# Reading a minibinder's interface with Serratia entry exclusion protein 2

The binder covers a helical surface on its target, entry exclusion protein 2 from Serratia. Aromatic and aliphatic side chains there offer nonpolar packing, while glutamines, an asparagine and several charged residues offer hydrogen bonds and salt bridges.

Target sequence: MPARWHWVASMLAACAAKSPAEKHASHYIYQISNENDSQIRTLVHDSIKASTPLFDQFYQQGKCDRNAHLSLAEAKTKADYLSSEKFKSQLELNNIVLNKTYKIDPNQKIYTVFTKEATGAYWDGYNGL

Starting sequence of the 92-residue minibinder: SAGAWAFFLLELLFQQLFGPKGTDNPAAKAILDALEAGDMRKVYELMTAQSDEELVKIIQDGLEKNGITDVSDAKIEAYLKSRIEDMREDLQ

Predicted structure:
Amino acid sequence: MPARWHWVASMLAACAAKSPAEKHASHYIYQISNENDSQIRTLVHDSIKASTPLFDQFYQQGKCDRNAHLSLAEAKTKADYLSSEKFKSQLELNNIVLNKTYKIDPNQKIYTVFTKEATGAYWDGYNGL
Amino acid sequence: SAGAWAFFLLELLFQQLFGPKGTDNPAAKAILDALEAGDMRKVYELMTAQSDEELVKIIQDGLEKNGITDVSDAKIEAYLKSRIEDMREDLQ
Repeated sequence: MPARWHWVASMLAACAAKSPAEKHASHYIYQISNENDSQIRTLVHDSIKASTPLFDQFYQQGKCDRNAHLSLAEAKTKADYLSSEKFKSQLELNNIVLNKTYKIDPNQKIYTVFTKEATGAYWDGYNGL
Repeated sequence: SAGAWAFFLLELLFQQLFGPKGTDNPAAKAILDALEAGDMRKVYELMTAQSDEELVKIIQDGLEKNGITDVSDAKIEAYLKSRIEDMREDLQ
């Protein structure tokens, strides 16, 4: 099992395009942020940068599973776990840290949006994007 | 597996709390290094070598350094116990 999967591979994937991790981070932050405040763009930029490593971990896990030839059925089981109530409860402290650091309103559908984008990041990695 | 995801969440938390600002706590540093190495058994051994109270203090200190002071010890303890148990099941 790869020991340092989380970070190693990804700096230069993009010929001017956002990485899959940054794309999912952007989708996450814009869905949970109030976009009508003129200062929101600075906070959004910093929040996207801060949360990109979070989504990169899911992306890299997907790539790792693809490289290990994990079957589609096994990959689906792992992805379905990301939508489970057990996984949602495990994220709580991680999301408290993220949301309080960047002043994101926690009363949004934050866990549903997070698990959707994390699952998408996992599949992007598994599918070789 | 639940242990693999527990490991990911621990690494993410430690990177969120200690990555940008570092830590002077040797136990926290050792746990983060083992997380970054992908060594689940070492992480389990290092975390279970600490008392529950010491682990909670490591996390509270990291939260405080990041300006977060309103997370209860009970919530942190529950998080940590769940992550340790999930890793234990995978290590059997």

At the start, the binder's first helix sets Trp5 and Leu9 against a target patch that includes Phe58, Tyr81, Phe87 and Leu91. A binder loop reaches the target's Val97 and Lys100, and the binder's fifth helix runs along the target from Lys86 to Ile96.

All structures and binding outcomes here are computer predictions, not measurements. Each variant is made from the best design so far and compared with it.

## The first helix and the margins of the site

What does E11D, in the binder's first helix, do to predicted binding?

It leaves it about the same. Glu11 only grazes the target's Gln57, as does the shorter Asp11, which keeps the negative charge. The binder's Gln16 gains a hydrogen bond to the backbone of target Asn94, with no evident benefit. The starting design stays in place.

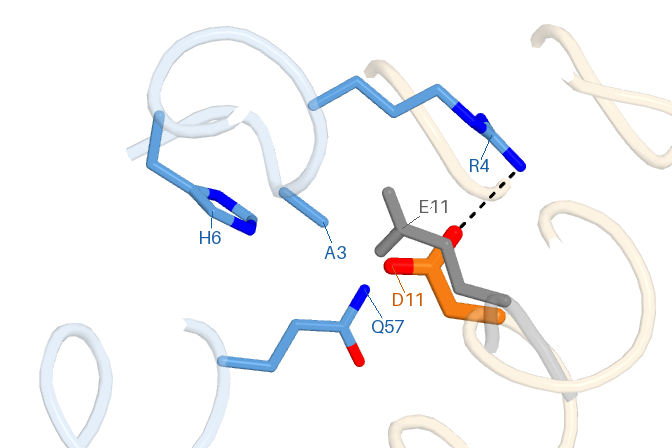
E11D is shown with the old side chain in gray, the new one in orange, and target Ala3, Arg4, His6 and Gln57 in blue. In every panel, a dashed line is a polar contact in that particular model; the description keeps to bonds found in a majority of the models.

How does L17M, farther along the same helix, fare?

The substitution is predicted to be tolerated. Leu17 rests against the target's Val97, whereas the more flexible methionine finds no lasting partner. The binder's Ile68 picks up packing with target Ile96, which may compensate. Leu17 is retained.

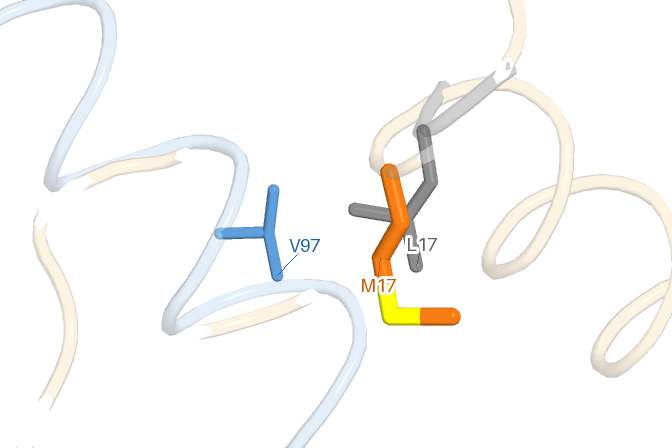
L17M is shown beside the target's Val97.

What happens when L13I in the first helix is combined with L63D in the fourth?

Predicted binding is weaker. Beforehand, Leu13 lies against the target's Leu93, and Leu63 just reaches its Val97. The variant cannot be placed reliably on the target, so its contacts are unknown. A β-branched isoleucine may fit the helix poorly, or aspartate may bring charge into nonpolar surroundings, but the effects cannot be separated. Neither substitution is kept.

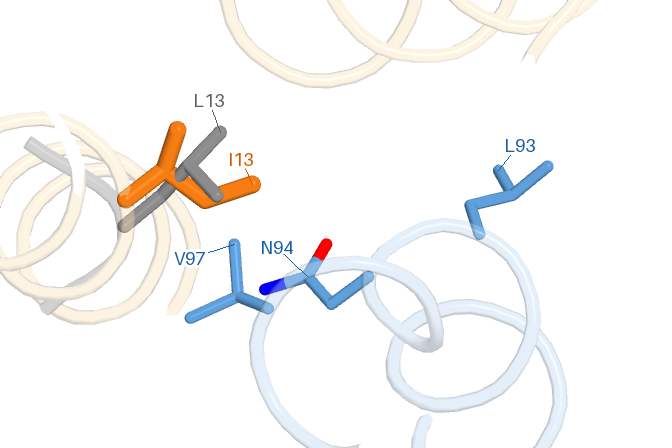
L13I is shown with target Leu93, Asn94 and Val97.

Does A37V, in the second helix, make a difference?

This variant scores about level with the starting design. Ala37 makes only glancing contact with the target's Arg4, and valine has no consistent contact at all. The position seems too peripheral for extra nonpolar bulk to count, and alanine stays.

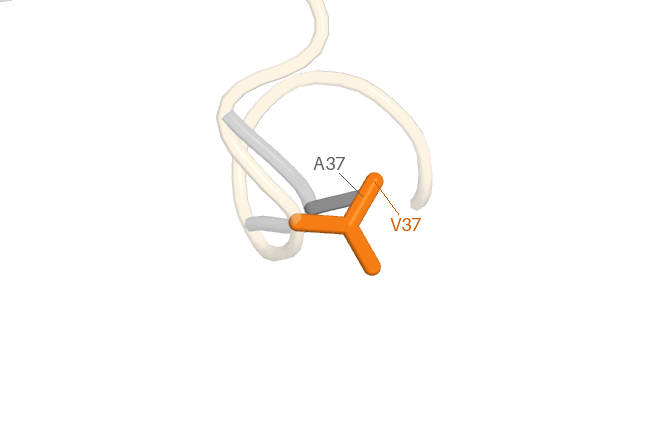
A37V is shown with the old binder laid onto the new pose and no target residue close enough to draw.

## The fifth helix and the loop before it

What follows from R83I in the fifth helix?

A large predicted gain follows. Both arginine and isoleucine pack against the target's Gln90, but the neighbors change: the binder's Tyr79 now also packs against that glutamine, and its Ser82 forms a hydrogen bond to it. Replacing a long, charged side chain with a compact, nonpolar one plausibly lets the helix settle better on the target. R83I is carried forward.

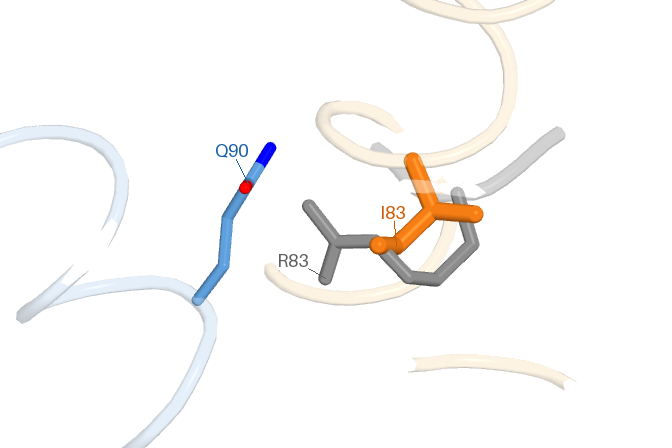
R83I is shown next to the target's Gln90.

How does the modelled interface respond to V71K in the loop?

It holds roughly steady. Val71 skims the target's Leu93 and Ile96, while the longer lysine packs more fully against Ile96. Meanwhile, the binder's Lys75 loses its own contact with that isoleucine and its salt bridge to target Glu92. The gain and losses may cancel, and V71K is not adopted.

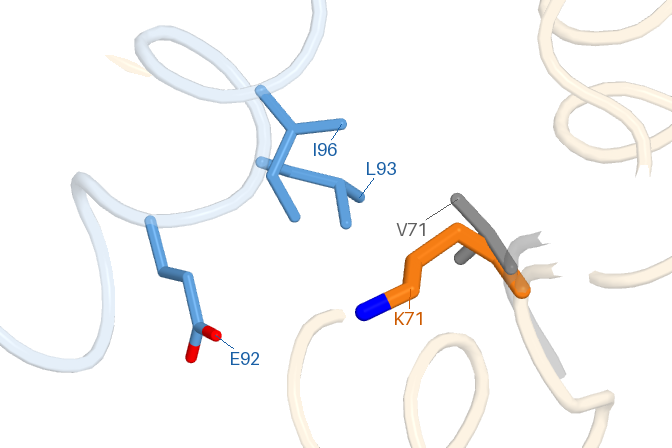
V71K is shown with target Glu92, Leu93 and Ile96.

What is the effect of Y79F, which removes a hydroxyl group from the fifth helix?

Predicted binding is essentially unchanged. Phenylalanine preserves the ring's packing against the target's Gln90 and Leu93 but gives up the hydrogen bond to its Asn94. A backbone hydrogen bond appears between binder Leu13 and that asparagine. The hydroxyl therefore looks dispensable here, though the best design so far keeps Tyr79.

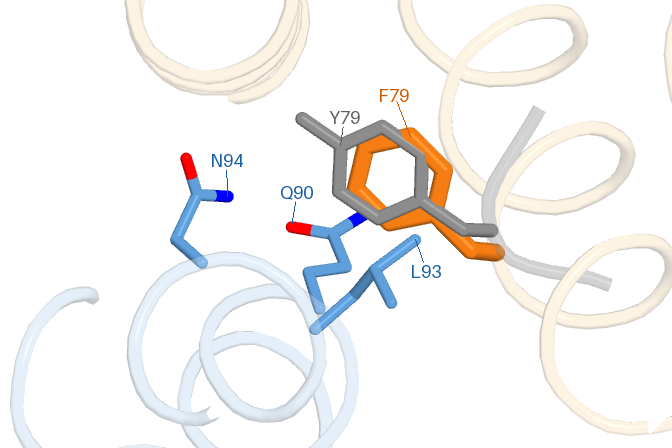
Y79F is shown among the target's Gln90, Leu93 and Asn94.

## The face formed by the first and fifth helices

How does F8I, in the first helix, compare with the best design so far?

It scores far above it. Phe8 packs against the target's Gln57, whereas Ile8 contacts both Gln57 and Phe58. The binder's Glu11 also gains a hydrogen bond to target Gln57, although binder Lys75 loses its packing with target Ile96. The smaller, branched side chain probably fits this surface more closely than a rigid ring does. F8I joins R83I.

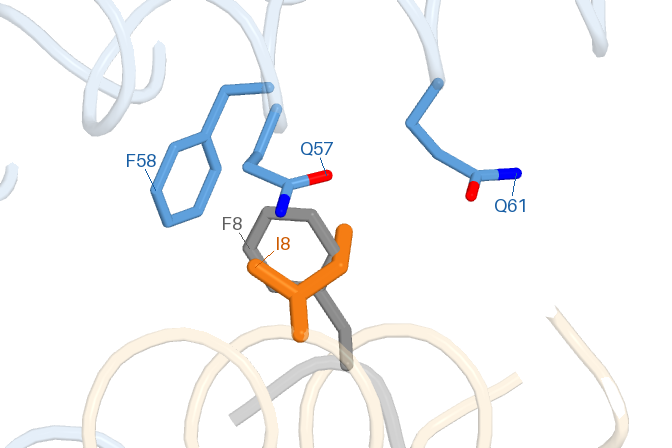
F8I is shown with the target's Gln57, Phe58 and Gln61.

What comes of pairing L12N in the first helix with Y79R in the fifth?

The modelled interface improves. Asn12 keeps the leucine's contact with target Leu54 and adds a hydrogen bond to target Asn94. Arg79 gives up the tyrosine's bond to that asparagine and its packing with target Gln90, but still lies against target Leu93. It also packs against target Ser89, hydrogen bonds to that serine's side chain and backbone, and forms a salt bridge with target Glu92. Nearby, binder Ser82 adds a backbone hydrogen bond with target Gln90.

The substitutions may complement each other, with the asparagine taking over a polar partner that the arginine leaves behind. Neither is tested alone, so the credit belongs to the pair, and both are carried forward.

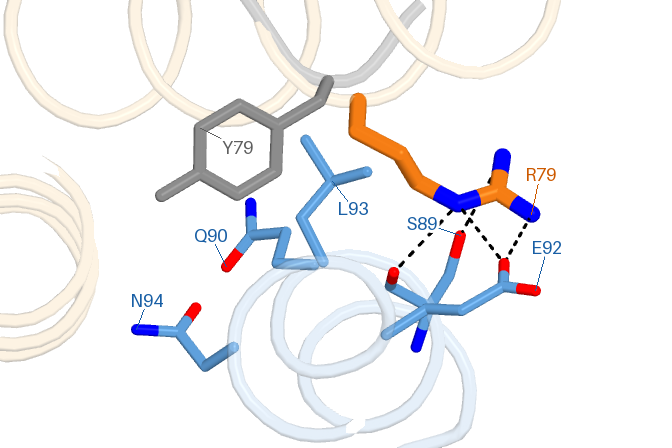
Y79R is shown with target Ser89, Gln90, Glu92, Leu93 and Asn94.

Does lengthening an acidic side chain in the fifth helix, through D86E, matter?

The change is predicted to be neutral. Asp86 forms a salt bridge with the target's Lys86 and hydrogen bonds to its Tyr81 and Gln90. Glutamate keeps only the salt bridge, while binder Arg79 gains packing against target Glu92. The charge pairing may matter more than those hydrogen bonds. Asp86 remains in the binder.

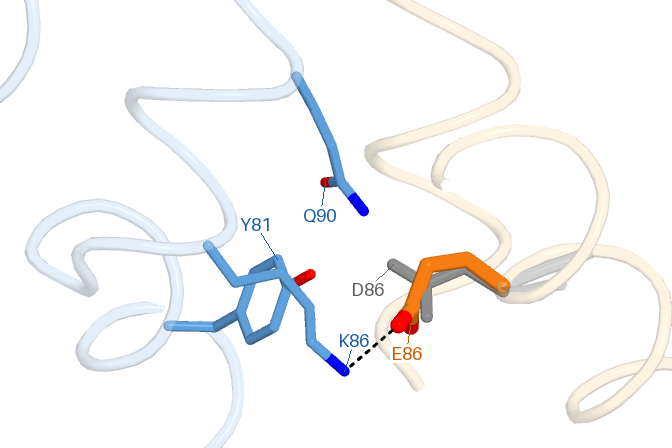
D86E is shown with the target's Tyr81, Lys86 and Gln90.

Where does a variant with both L9Y in the first helix and D86W in the fifth stand?

Its predicted binding is much weaker. Leu9 packs among the target's Phe87, Gln90, Leu91 and Asn94. Tyrosine loses the packing with that asparagine, keeps the backbone hydrogen bond to it, and reaches target Phe58 and Phe114. Trp86 lies against target Lys86 and Phe87 but forfeits the aspartate's salt bridge and hydrogen bonds.

Elsewhere, binder Ala2 and Arg79 gain packing with target Phe87 and Gln90, respectively. However, binder Trp5 loses target Tyr81, binder Leu17 loses target Val97, and Arg79 drops a hydrogen bond to target Ser89. Such scattered changes suggest that the added bulk shifts the binder, though this variant cannot show which substitution is responsible. Both are set aside.

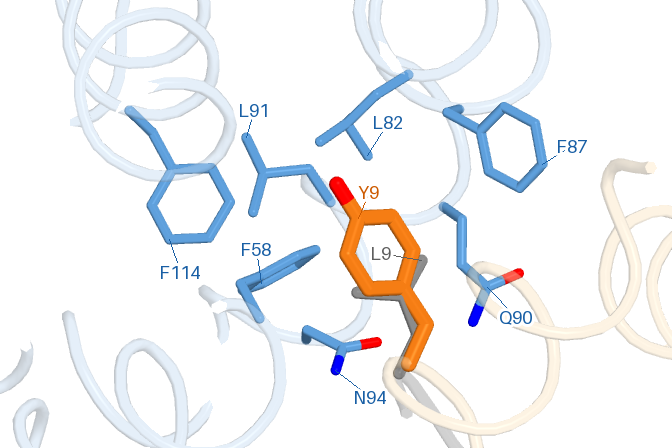
L9Y is shown amid target residues including Phe58, Phe87, Leu91 and Phe114.

What does E11N, which removes a charge from the first helix, achieve?

It brings neither a predicted gain nor a loss. Asparagine hydrogen bonds to the target's Gln57, just as Glu11 does in the best design so far. That partner is neutral, so the bond should not need a charged side chain. Glu11 is kept.

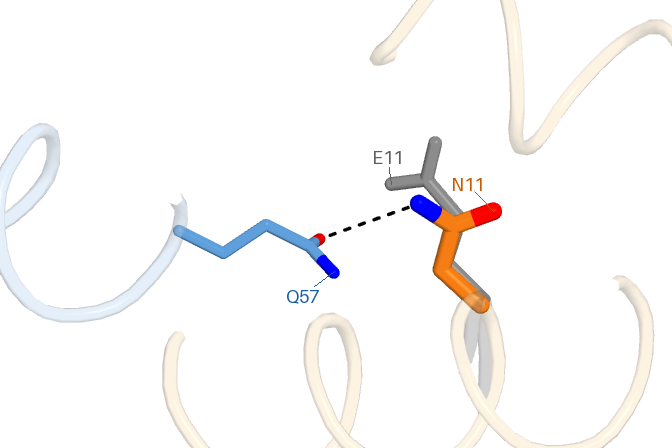
E11N is shown beside the target's Gln57.

How does L9F, on its own in the first helix, turn out?

The modelled interface deteriorates sharply. Like leucine, phenylalanine contacts the target's Phe87, Gln90 and Leu91 and has a backbone hydrogen bond with its Asn94. It loses the packing against that asparagine and reaches target Phe58, which binder Ile8 no longer touches.

The ring seems to crowd a space that suits leucine. This suggests that Tyr9 contributes to the preceding double variant's loss, without clearing Trp86. Leu9 stays.

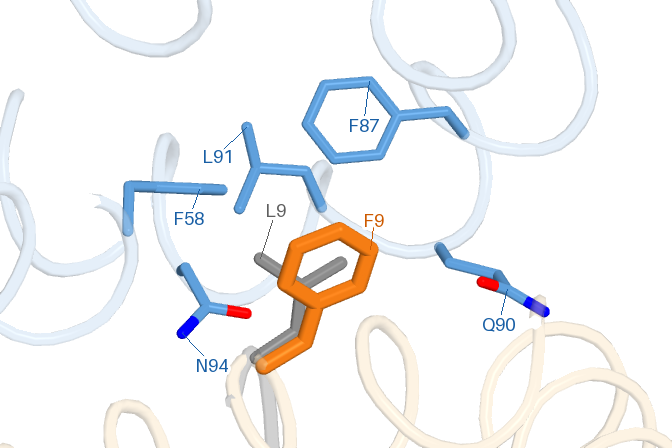
L9F is shown with target Phe58, Phe87, Gln90, Leu91 and Asn94.

## Around the rim of the interface

What results from K75R, an exchange of positive side chains in the fifth helix?

Predicted binding stays much as it is. Arginine preserves the lysine's salt bridge with target Glu92 but not its packing against that residue, and binder Arg79 loses its packing with target Ser89. Either positive group appears adequate here, and Lys75 is retained.

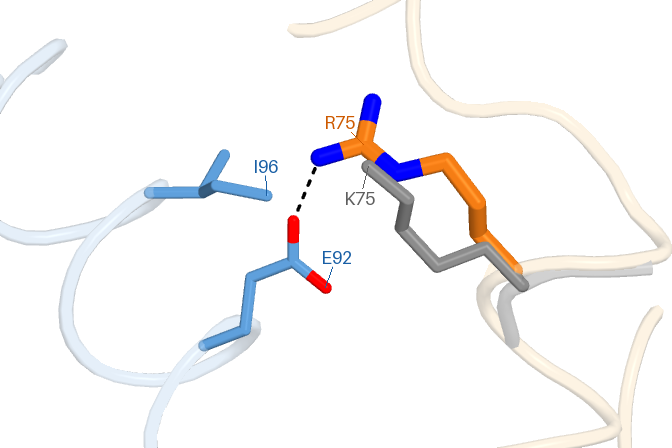
K75R is shown with the target's Glu92 and Ile96.

How is L63M, in the fourth helix, received?

It is predicted to be tolerated, with no advantage. Leu63 only brushes the target's Val97, and methionine makes similarly faint contact with its Leu93 and Val97. This fits a position that accepts another nonpolar side chain, but it does not establish that aspartate causes the loss seen with L13I and L63D. Leu63 stays.

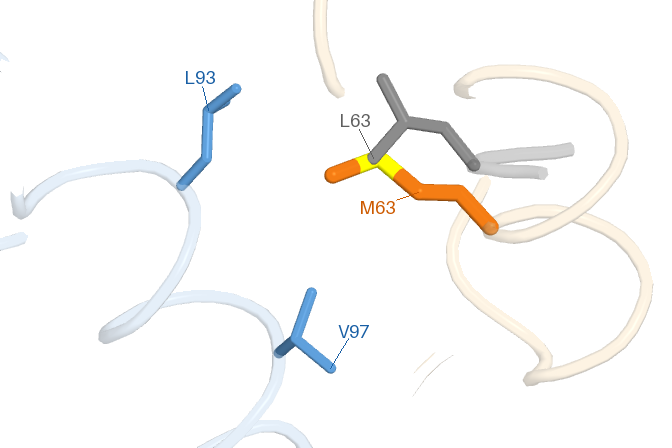
L63M is shown near target Leu93 and Val97.

What does E11Q, an amide in place of an acid in the first helix, change?

The variant scores on a par with the best design so far. Glutamine has much the same reach as glutamate and maintains the hydrogen bond to target Gln57, again suggesting that the charge is unnecessary. The substitution is not carried forward.

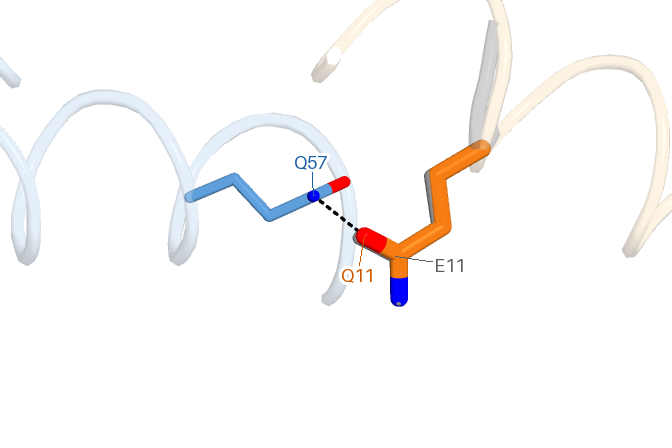
E11Q is shown next to the target's Gln57.

## The interface as a whole

The best design overall carries F8I, L12N, Y79R and R83I, and its predicted binding is far stronger than that of the start. Its interface is modelled with confidence, although whether it really binds is unknown.

Its sequence is: SAGAWAFILLENLFQQLFGPKGTDNPAAKAILDALEAGDMRKVYELMTAQSDEELVKIIQDGLEKNGITDVSDAKIEARLKSIIEDMREDLQ

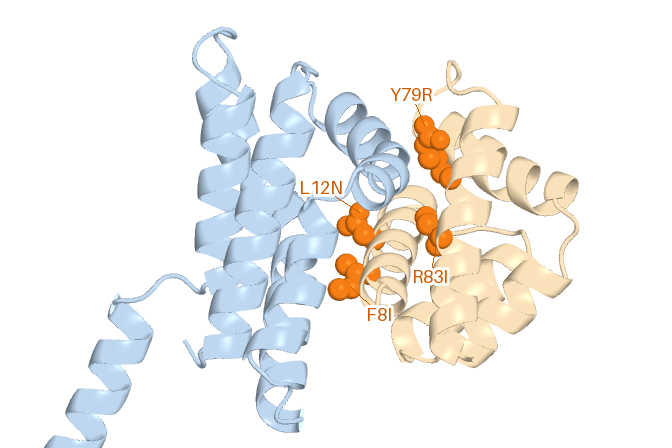
The whole final complex is shown with the target in pale blue, the binder in pale orange and the side chains that differ from the start as orange spheres.

On the binder's first helix, the predictions favor closely fitting aliphatic side chains: isoleucine at position 8 against target Gln57 and Phe58, and leucine at position 9 against target Phe87 and Leu91. Binder Trp5 packs broadly into the same aromatic patch and looks like an anchor, though no variant tests it.

On the fifth helix, they favor compact, nonpolar Ile83 over arginine beside target Gln90. They also favor Arg79, reaching target Ser89 and Glu92, when paired with the first helix's Asn12, which bonds to target Asn94. Either acid serves at binder position 86 opposite target Lys86, and either lysine or arginine at position 75. Binder positions 11, 17, 37 and 71 tolerate the replacements tried.

The clearest thing to avoid is an aromatic ring at binder position 9, which reaches new target residues yet comes with a large predicted loss in both variants. D86W, L13I and L63D also call for caution, although each appears only as half of a pair predicted to be damaging. Overall, the predictions for this target favor close fit and well-placed polar partners over added bulk.